Mutations in a nanobody designed against an excisionase family protein

The target is an excisionase family DNA-binding protein from Bacteria candidate phyla, or possibly one domain of it: MATAKPHKVLAAGDVAKLLGVSYQYIDKLAQEGKLPFQQTSSGRIFLEEDVMAFKRKRDQKAKRDPRIKLRRRAKQG

The starting nanobody, numbered sequentially along its chain, is: QVQLQESGGGLVQAGGSLRLSCAASGIILSDTNAAWYRQTPGKQRERIAIIFMTGTINYVDSVKGRFTISRDDAKNTMYLQMNSLIPEDTAVYYCNLIYLGDIDDEDFWGRGTQVTVSS

Co-folded model of the target and the binder:
Amino acid sequence: MATAKPHKVLAAGDVAKLLGVSYQYIDKLAQEGKLPFQQTSSGRIFLEEDVMAFKRKRDQKAKRDPRIKLRRRAKQG
Amino acid sequence: QVQLQESGGGLVQAGGSLRLSCAASGIILSDTNAAWYRQTPGKQRERIAIIFMTGTINYVDSVKGRFTISRDDAKNTMYLQMNSLIPEDTAVYYCNLIYLGDIDDEDFWGRGTQVTVSS
Repeated sequence: MATAKPHKVLAAGDVAKLLGVSYQYIDKLAQEGKLPFQQTSSGRIFLEEDVMAFKRKRDQKAKRDPRIKLRRRAKQG
Repeated sequence: QVQLQESGGGLVQAGGSLRLSCAASGIILSDTNAAWYRQTPGKQRERIAIIFMTGTINYVDSVKGRFTISRDDAKNTMYLQMNSLIPEDTAVYYCNLIYLGDIDDEDFWGRGTQVTVSS
């Protein structure tokens, strides 16, 4: 049973959609050294596995902080 | 408490090499995003290399191909191998750790080590 898959590269816009945040916030996270990226001549790219690791960390943080608890409701994107 | 100790700085002639070390205590390096910054007088501190806890590495263009960041988890130490040094690399070099915490993110800084590259 194979669970490994090829590396998938995401642009900042894809990451923003995946994390439910603005493009500018993705740029801030990268600039602050919080979200892993690689710099290319065409801009920053992100490994999906790195983005998912970051997302898991943030999701765990939200569960631990009652002030951050998500309502089970859609959010404006 | 978290303590970061940089070492390995000093005076070197252009074209030479130095290896900086950042030994950490009170925190597990592999649980952090670990970075090297440098600062020249009158300028803002700039990040030049980062190794994320995921293993992804990034460099700024001015050092790419000349500097190599690494970490040794057994020694809880991060390194910066600096080759082909030029006078423009003269700066105070700082190690920085970012811990993505359960409540708040935390960042930690060393005291810095001077690197001087003579022409």

All structures here are modelled, and every effect on binding is a prediction rather than a measurement.

The first mutant, Ile57→Ser in CDR2 with Asp102→Ala in CDR3, is predicted to bind worse than the starting design, which serves as the reference. It loses a hydrophobic side chain and a negative charge. Neither nanobody is placed reliably on the target, so no contact explains the decline.

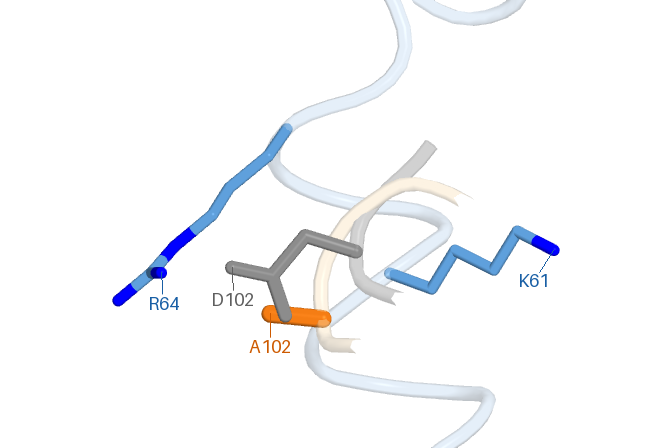
Asp102→Ala near target Lys61 and Arg64, with the old side chain gray, the new one orange and target residues blue, as in all close-ups. The close-ups each come from a single predicted structure, whose polar contacts are dashed; the description keeps to bonds found in a majority of the models.

With Phe52→Val in CDR2 and Gly101→Tyr in CDR3, the nanobody is expected to underperform the reference. One loop gives up an aromatic ring, while the other gains one in place of a flexible glycine. The binding mode remains uncertain.

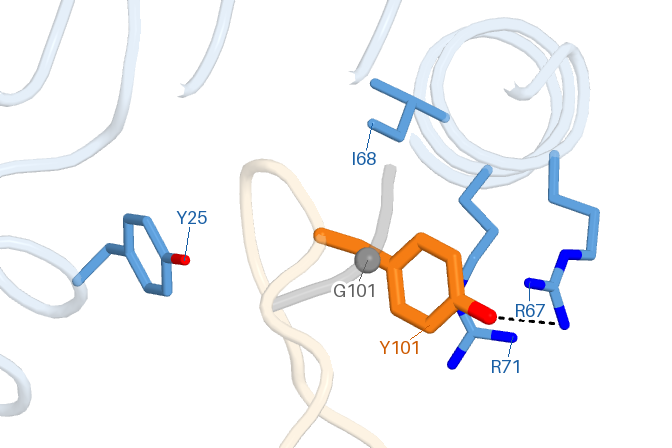
Gly101→Tyr near target Tyr25, Arg67, Ile68 and Arg71, with the old binder overlaid on the new pose.

Ile50→Arg and Phe52→Leu together appear detrimental to predicted binding. Both make CDR2 less hydrophobic or less aromatic, and arginine adds positive charge against a target already rich in it. Repulsion is conceivable, but there is no dependable model of the complex to show it.

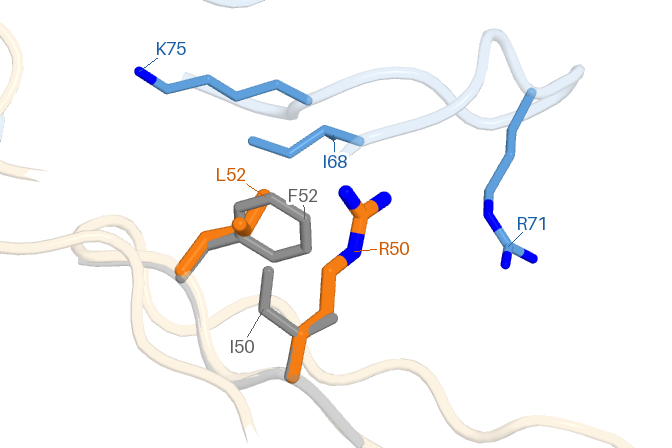
Phe52→Leu and Ile50→Arg near target Ile68, Arg71 and Lys75, with the old binder overlaid on the new pose.

For Thr54→Leu in CDR2 with Ile103→Val in CDR3, computed affinity goes down. Leucine cannot form the hydrogen bonds of a threonine hydroxyl, and valine is slightly smaller than isoleucine. With the placement unresolved, neither can be tied to the result.

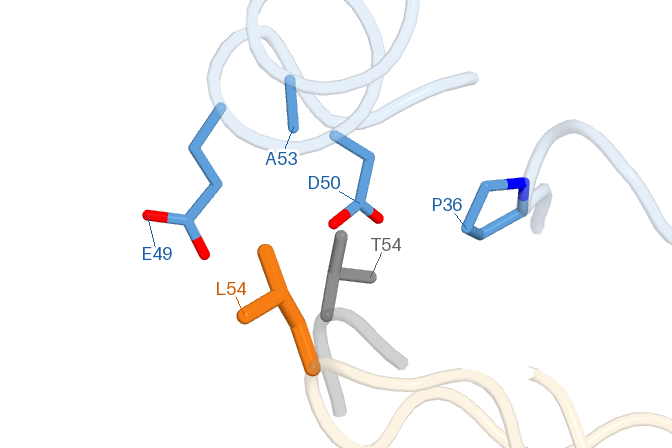
Thr54→Leu near target Pro36, Glu49, Asp50 and Ala53.

According to the model, Phe52→Leu with the CDR3 mutation Ile98→Val probably lowers affinity. Both retain hydrophobic character while reducing bulk, and the mutant still finds no settled position on the target.

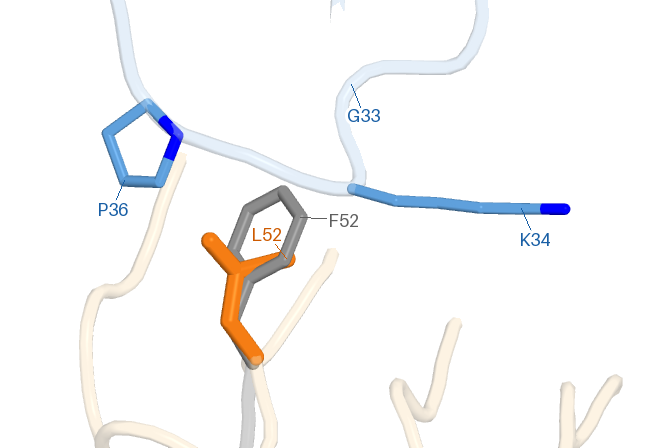
Phe52→Leu near target Gly33, Lys34 and Pro36, with the old binder overlaid on the new pose.

The CDR2 mutant Ile50→Thr, Thr56→Ala is judged a poorer binder in the prediction. It adds a hydroxyl at a hydrophobic position and removes one from a polar position, but its contacts are too uncertain to interpret.

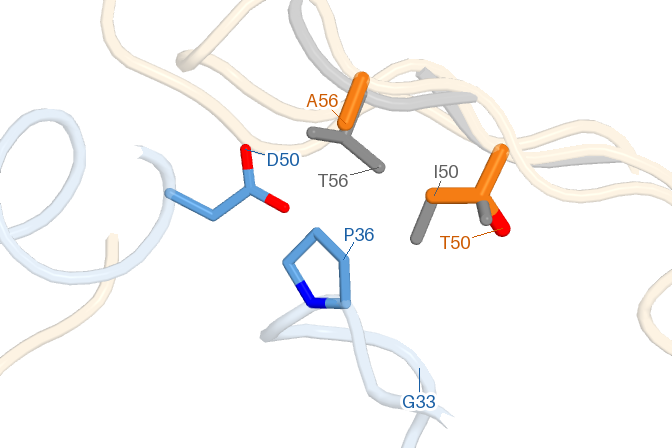
Thr56→Ala and Ile50→Thr near target Gly33, Pro36 and Asp50, with the old binder overlaid on the new pose.

Carrying Phe52→Leu and Ile103→Glu, the nanobody is expected to fall short of the reference, again without a trustworthy pose. Every mutant so far that lacks Phe52 has declined, which suggests that the ring is useful, although each also carries a second mutation.

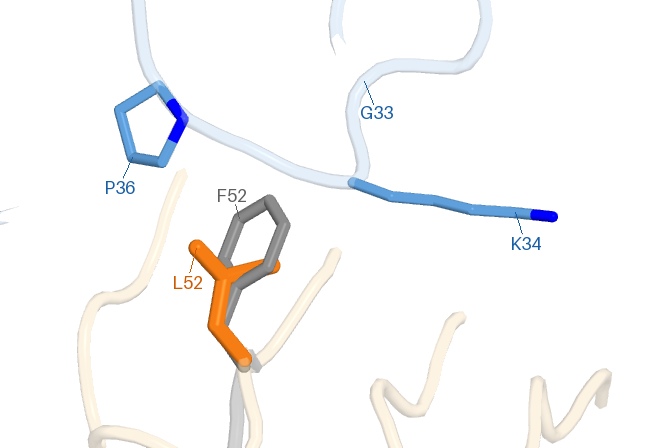
Phe52→Leu near target Gly33, Lys34 and Pro36, with the old binder overlaid on the new pose.

Asn58→Thr in CDR2 with Ile103→Glu appears beneficial to predicted binding, and this mutant becomes the reference. A defined complex now emerges. Thr58 lies against target Phe37 and hydrogen-bonds to its backbone, a dual role suited to a short side chain bearing both a methyl and a hydroxyl. Glu103 only grazes target Ile68 and Arg72. The contacts point toward Thr58, though the two mutations are not separated.

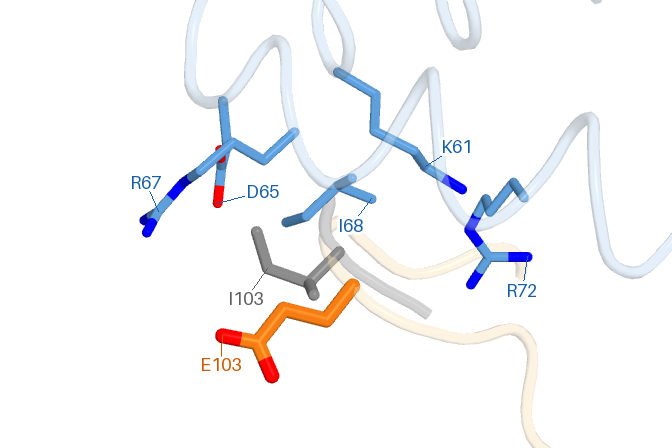
Ile103→Glu near target Lys61, Asp65, Arg67, Ile68 and Arg72.

For Met53→Trp with Ile57→Val, both in CDR2, computed affinity rises sharply, and both are carried into the new reference. Met53 rested only against target Lys57, whereas Trp53 covers target Pro36, Ala53, Phe54 and Lys57. The broad indole ring plausibly buries much more of this patch, where a loop meets a helix and even lysine offers a hydrocarbon stem. Val57 loses the backbone hydrogen bond that Ile57 made to target Gln38 and merely brushes that residue. Nearby, binder Thr56 shifts from target Pro36 to Gln38, and binder Lys64 gains a hydrogen bond to the backbone of target Gln39. Tryptophan is the likelier source of the gain, by inference from these contacts.

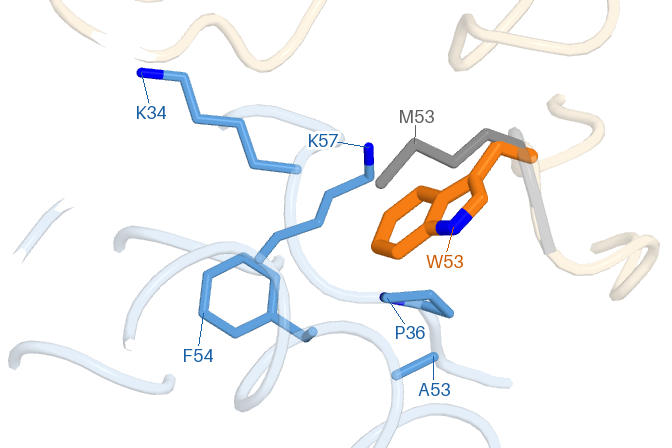
Met53→Trp near target Lys34, Pro36, Ala53, Phe54 and Lys57.

The model indicates that Val57→Ile with Asp102→Glu probably boosts affinity, and this mutant replaces the reference. The restored isoleucine, like valine, makes only marginal contact with target Gln38. Glu102, like aspartate, lies against target Arg64 and forms a salt bridge with it. The extra methylene might ease the geometry of that pairing, but the unchanged contacts do not account for the improvement.

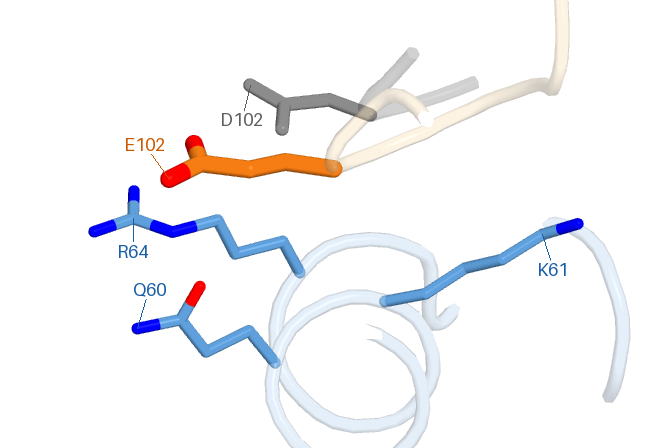
Asp102→Glu near target Gln60, Lys61 and Arg64.

The mutant Asn33→Tyr, Gly101→Trp is predicted to bind far worse than the reference. In CDR1, Asn33 had hydrogen-bonded to the backbone of target Gly33 and Lys34, while binder Gly101 had only skimmed target Lys61. With both large rings present, no reliable pose remains. Tyrosine is probably too long to reproduce the close fit of the amide, and tryptophan may crowd or restrict CDR3; either could be responsible.

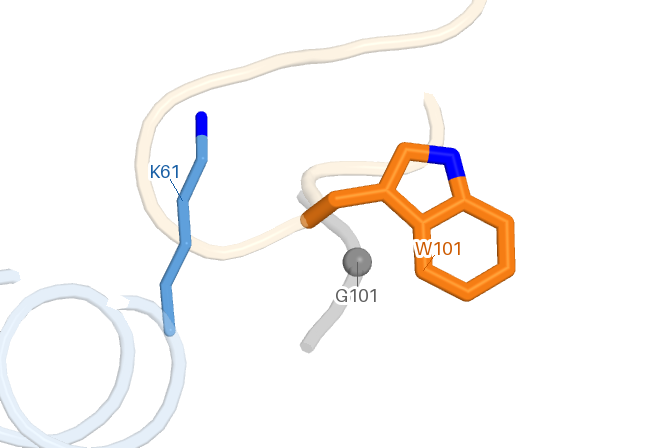
Gly101→Trp near target Lys61, with the mutant overlaid on the earlier pose.

With Asp104→Glu and Glu106→Gln in CDR3, the nanobody is expected to track the reference closely, and the reference is retained. Either acid at position 104 just reaches target Lys61, and position 106 has no persistent contact before or after. These peripheral sites seem to tolerate conservative changes, including the loss of one charge.

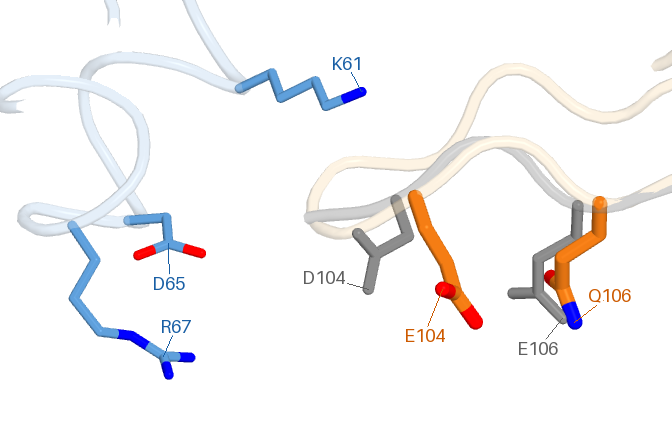
Asp104→Glu and Glu106→Gln near target Lys61, Asp65 and Arg67.

Asp31→Glu in CDR1 with Glu103→Val appears inconsequential for predicted binding and is not adopted. Position 31 has no lasting partner in either form. Glu103 lightly touched target Lys61 and Arg64, and Val103 retains only the slight contact with Lys61. The charge at position 103 thus seems dispensable, which strengthens the case for Thr58 in the earlier joint gain.

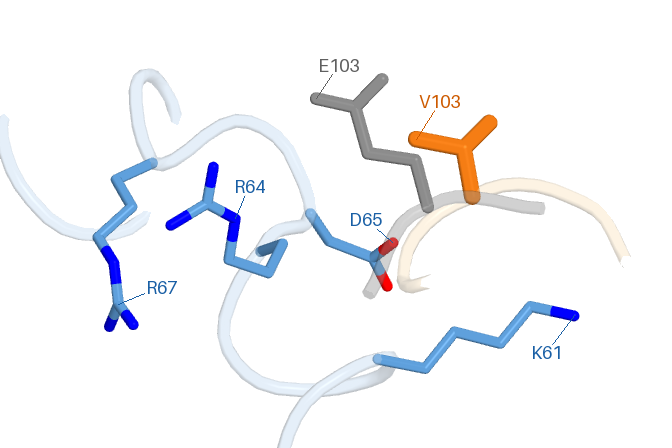
Glu103→Val near target Lys61, Arg64, Asp65 and Arg67.

For Phe52→Asn with Glu103→Asp, computed affinity falls steeply and the binding mode becomes indeterminate. Phe52 had spread across target Gly33, Leu35, Pro36 and Phe37, a largely nonpolar loop that a small amide would cover poorly. Since position 103 sits at the fringe and accepted valine, loss of the ring is the more probable cause. That reading agrees with the earlier declines of mutants carrying valine or leucine at position 52.

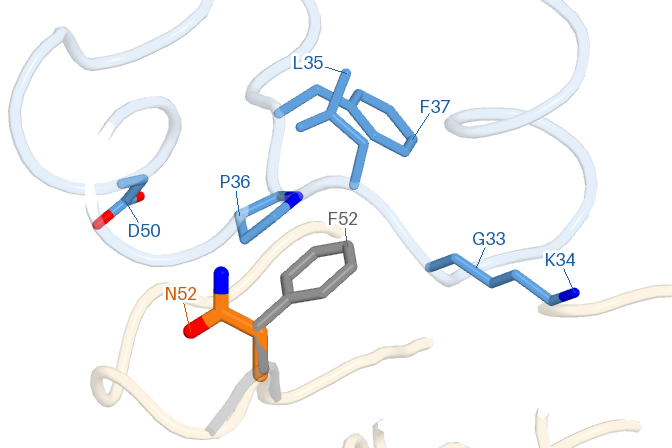
Phe52→Asn near target Gly33, Lys34, Leu35, Pro36, Phe37 and Asp50, with the mutant overlaid on the earlier pose.

In the model, Thr58→Asn with Asp107→Glu probably weakens binding. Asn58 still rests on target Phe37 but lacks threonine's hydrogen bond to its backbone, and binder Ile98 loses contact with target Gly33. Neither acid at CDR3 position 107 engages the target consistently. The result suggests that polarity alone is insufficient at position 58, where the bonding group must also be suitably placed.

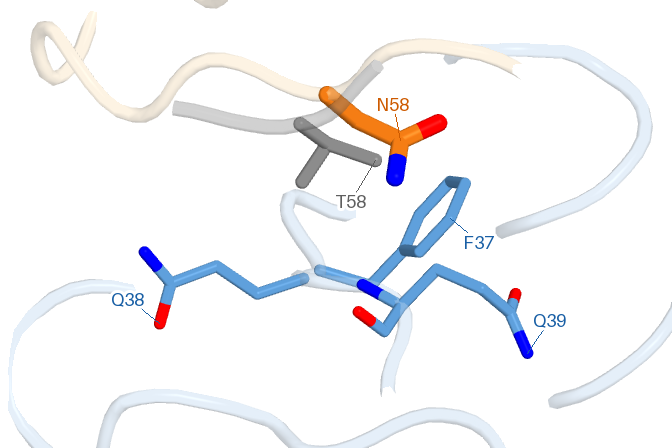
Thr58→Asn near target Phe37, Gln38 and Gln39.

The mutant Ile57→Val, Asp105→Asn is judged a much poorer binder in the prediction. In CDR3, Asn105 stays against target Lys34, but the neutral amide cannot keep the salt bridge made by aspartate. Binder Leu100 also loses its contacts with target Lys34 and Phe54. Val57 remains peripheral, brushing target Phe37 and Gln38. Valine may contribute, but it was present in an earlier reference, so the larger cost is more plausibly the lost charge, which may help hold CDR3 in place.

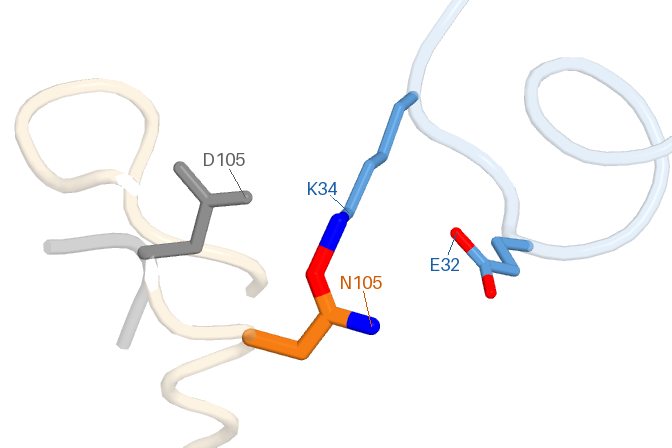
Asp105→Asn near target Glu32 and Lys34, with the old binder overlaid on the new pose.

With Ile98→Thr and Asp105→Ser, the nanobody is expected to underperform the reference by a wide margin, and it shifts on the target. Ile98 had covered target Gly33, whereas Thr98 lies against target Lys34 and hydrogen-bonds to it. Ser105 has no salt bridge and only grazes target Tyr25, Leu29 and Glu32. Binder Asn33 loses its hydrogen bond to the target Gly33 backbone, and framework Arg47 exchanges its bonds to the backbone of target Ala30 and Gln31 for one to Gly33. Binder Asp31 gains a salt bridge with target Arg64, and binder Phe52 meets target Lys34, but these additions apparently do not compensate. Both mutants that neutralize position 105 therefore decline sharply.

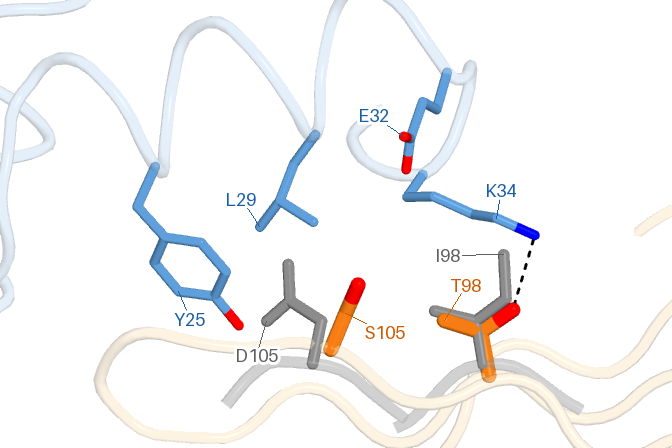
Asp105→Ser and Ile98→Thr near target Tyr25, Leu29, Glu32 and Lys34, with the old binder overlaid on the new pose.

Thr58→Ile with Glu103→Ser appears highly detrimental to predicted binding, leaving no dependable pose. Isoleucine is branched like threonine but bulkier, and has no hydroxyl to offer the backbone of target Phe37. Glu103 had made only slight contact with target Lys61 and Arg64, so position 58 is the likelier origin of the loss.

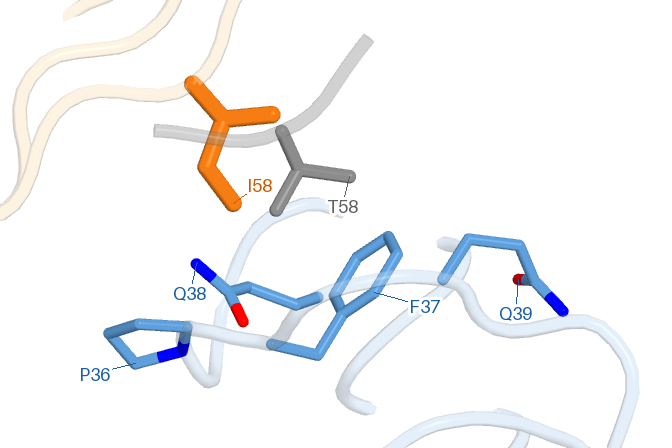
Thr58→Ile near target Pro36, Phe37, Gln38 and Gln39.

For Thr58→Asn with Glu102→Ser, computed affinity drops markedly. Asn58 again touches target Phe37 without the backbone hydrogen bond. Ser102, short and uncharged, loses both the packing and the salt bridge with target Arg64 and scarcely reaches target Lys61. The decline exceeds that of the other Thr58→Asn mutant, suggesting that the acid at position 102 makes its own contribution.

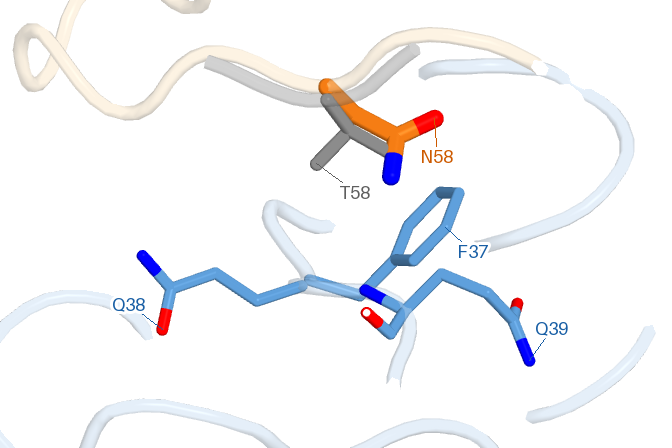
Thr58→Asn near target Phe37, Gln38 and Gln39.

The best design overall is the reference established by Val57→Ile and Asp102→Glu. It differs from the start by Met53→Trp, Asn58→Thr, Asp102→Glu and Ile103→Glu, has a confidently modelled interface, and is predicted to bind far better. Its sequence is: QVQLQESGGGLVQAGGSLRLSCAASGIILSDTNAAWYRQTPGKQRERIAIIFWTGTITYVDSVKGRFTISRDDAKNTMYLQMNSLIPEDTAVYYCNLIYLGEEDDEDFWGRGTQVTVSS

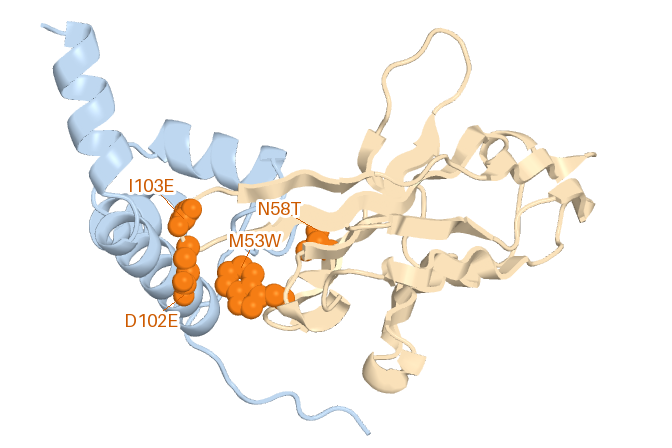
The final complex, with the target pale blue, the binder pale orange and side chains that differ from the start as orange spheres.

Against this target, the predictions favor a hydrophobic core centered on two aromatic CDR2 residues: Phe52 across the target loop from Gly33 to Phe37, and Trp53 over target Pro36, Ala53, Phe54 and Lys57. Aliphatic side chains complete it, with binder Ile50 and Ile98 on target Gly33 and binder Leu100 on target Lys34, Phe54 and Lys57. Around the core, the models favor well-placed hydrogen bonds. Binder Thr58, Asn33 and Arg47 reach the target backbone, while binder Thr54 and Thr56 bond to target Asp50. In CDR3, the preferred acids are those with a definite partner, Asp105 with target Lys34 and Glu102 with target Arg64, whereas binder positions 31, 103, 104 and 106 seem more permissive.

Because the mutations were made in pairs, these assignments remain inferences. The predictions argue against removing the ring at binder position 52, replacing Thr58 with asparagine or isoleucine, neutralizing positions 102 or 105, and introducing bulky aromatics at positions 33 and 101.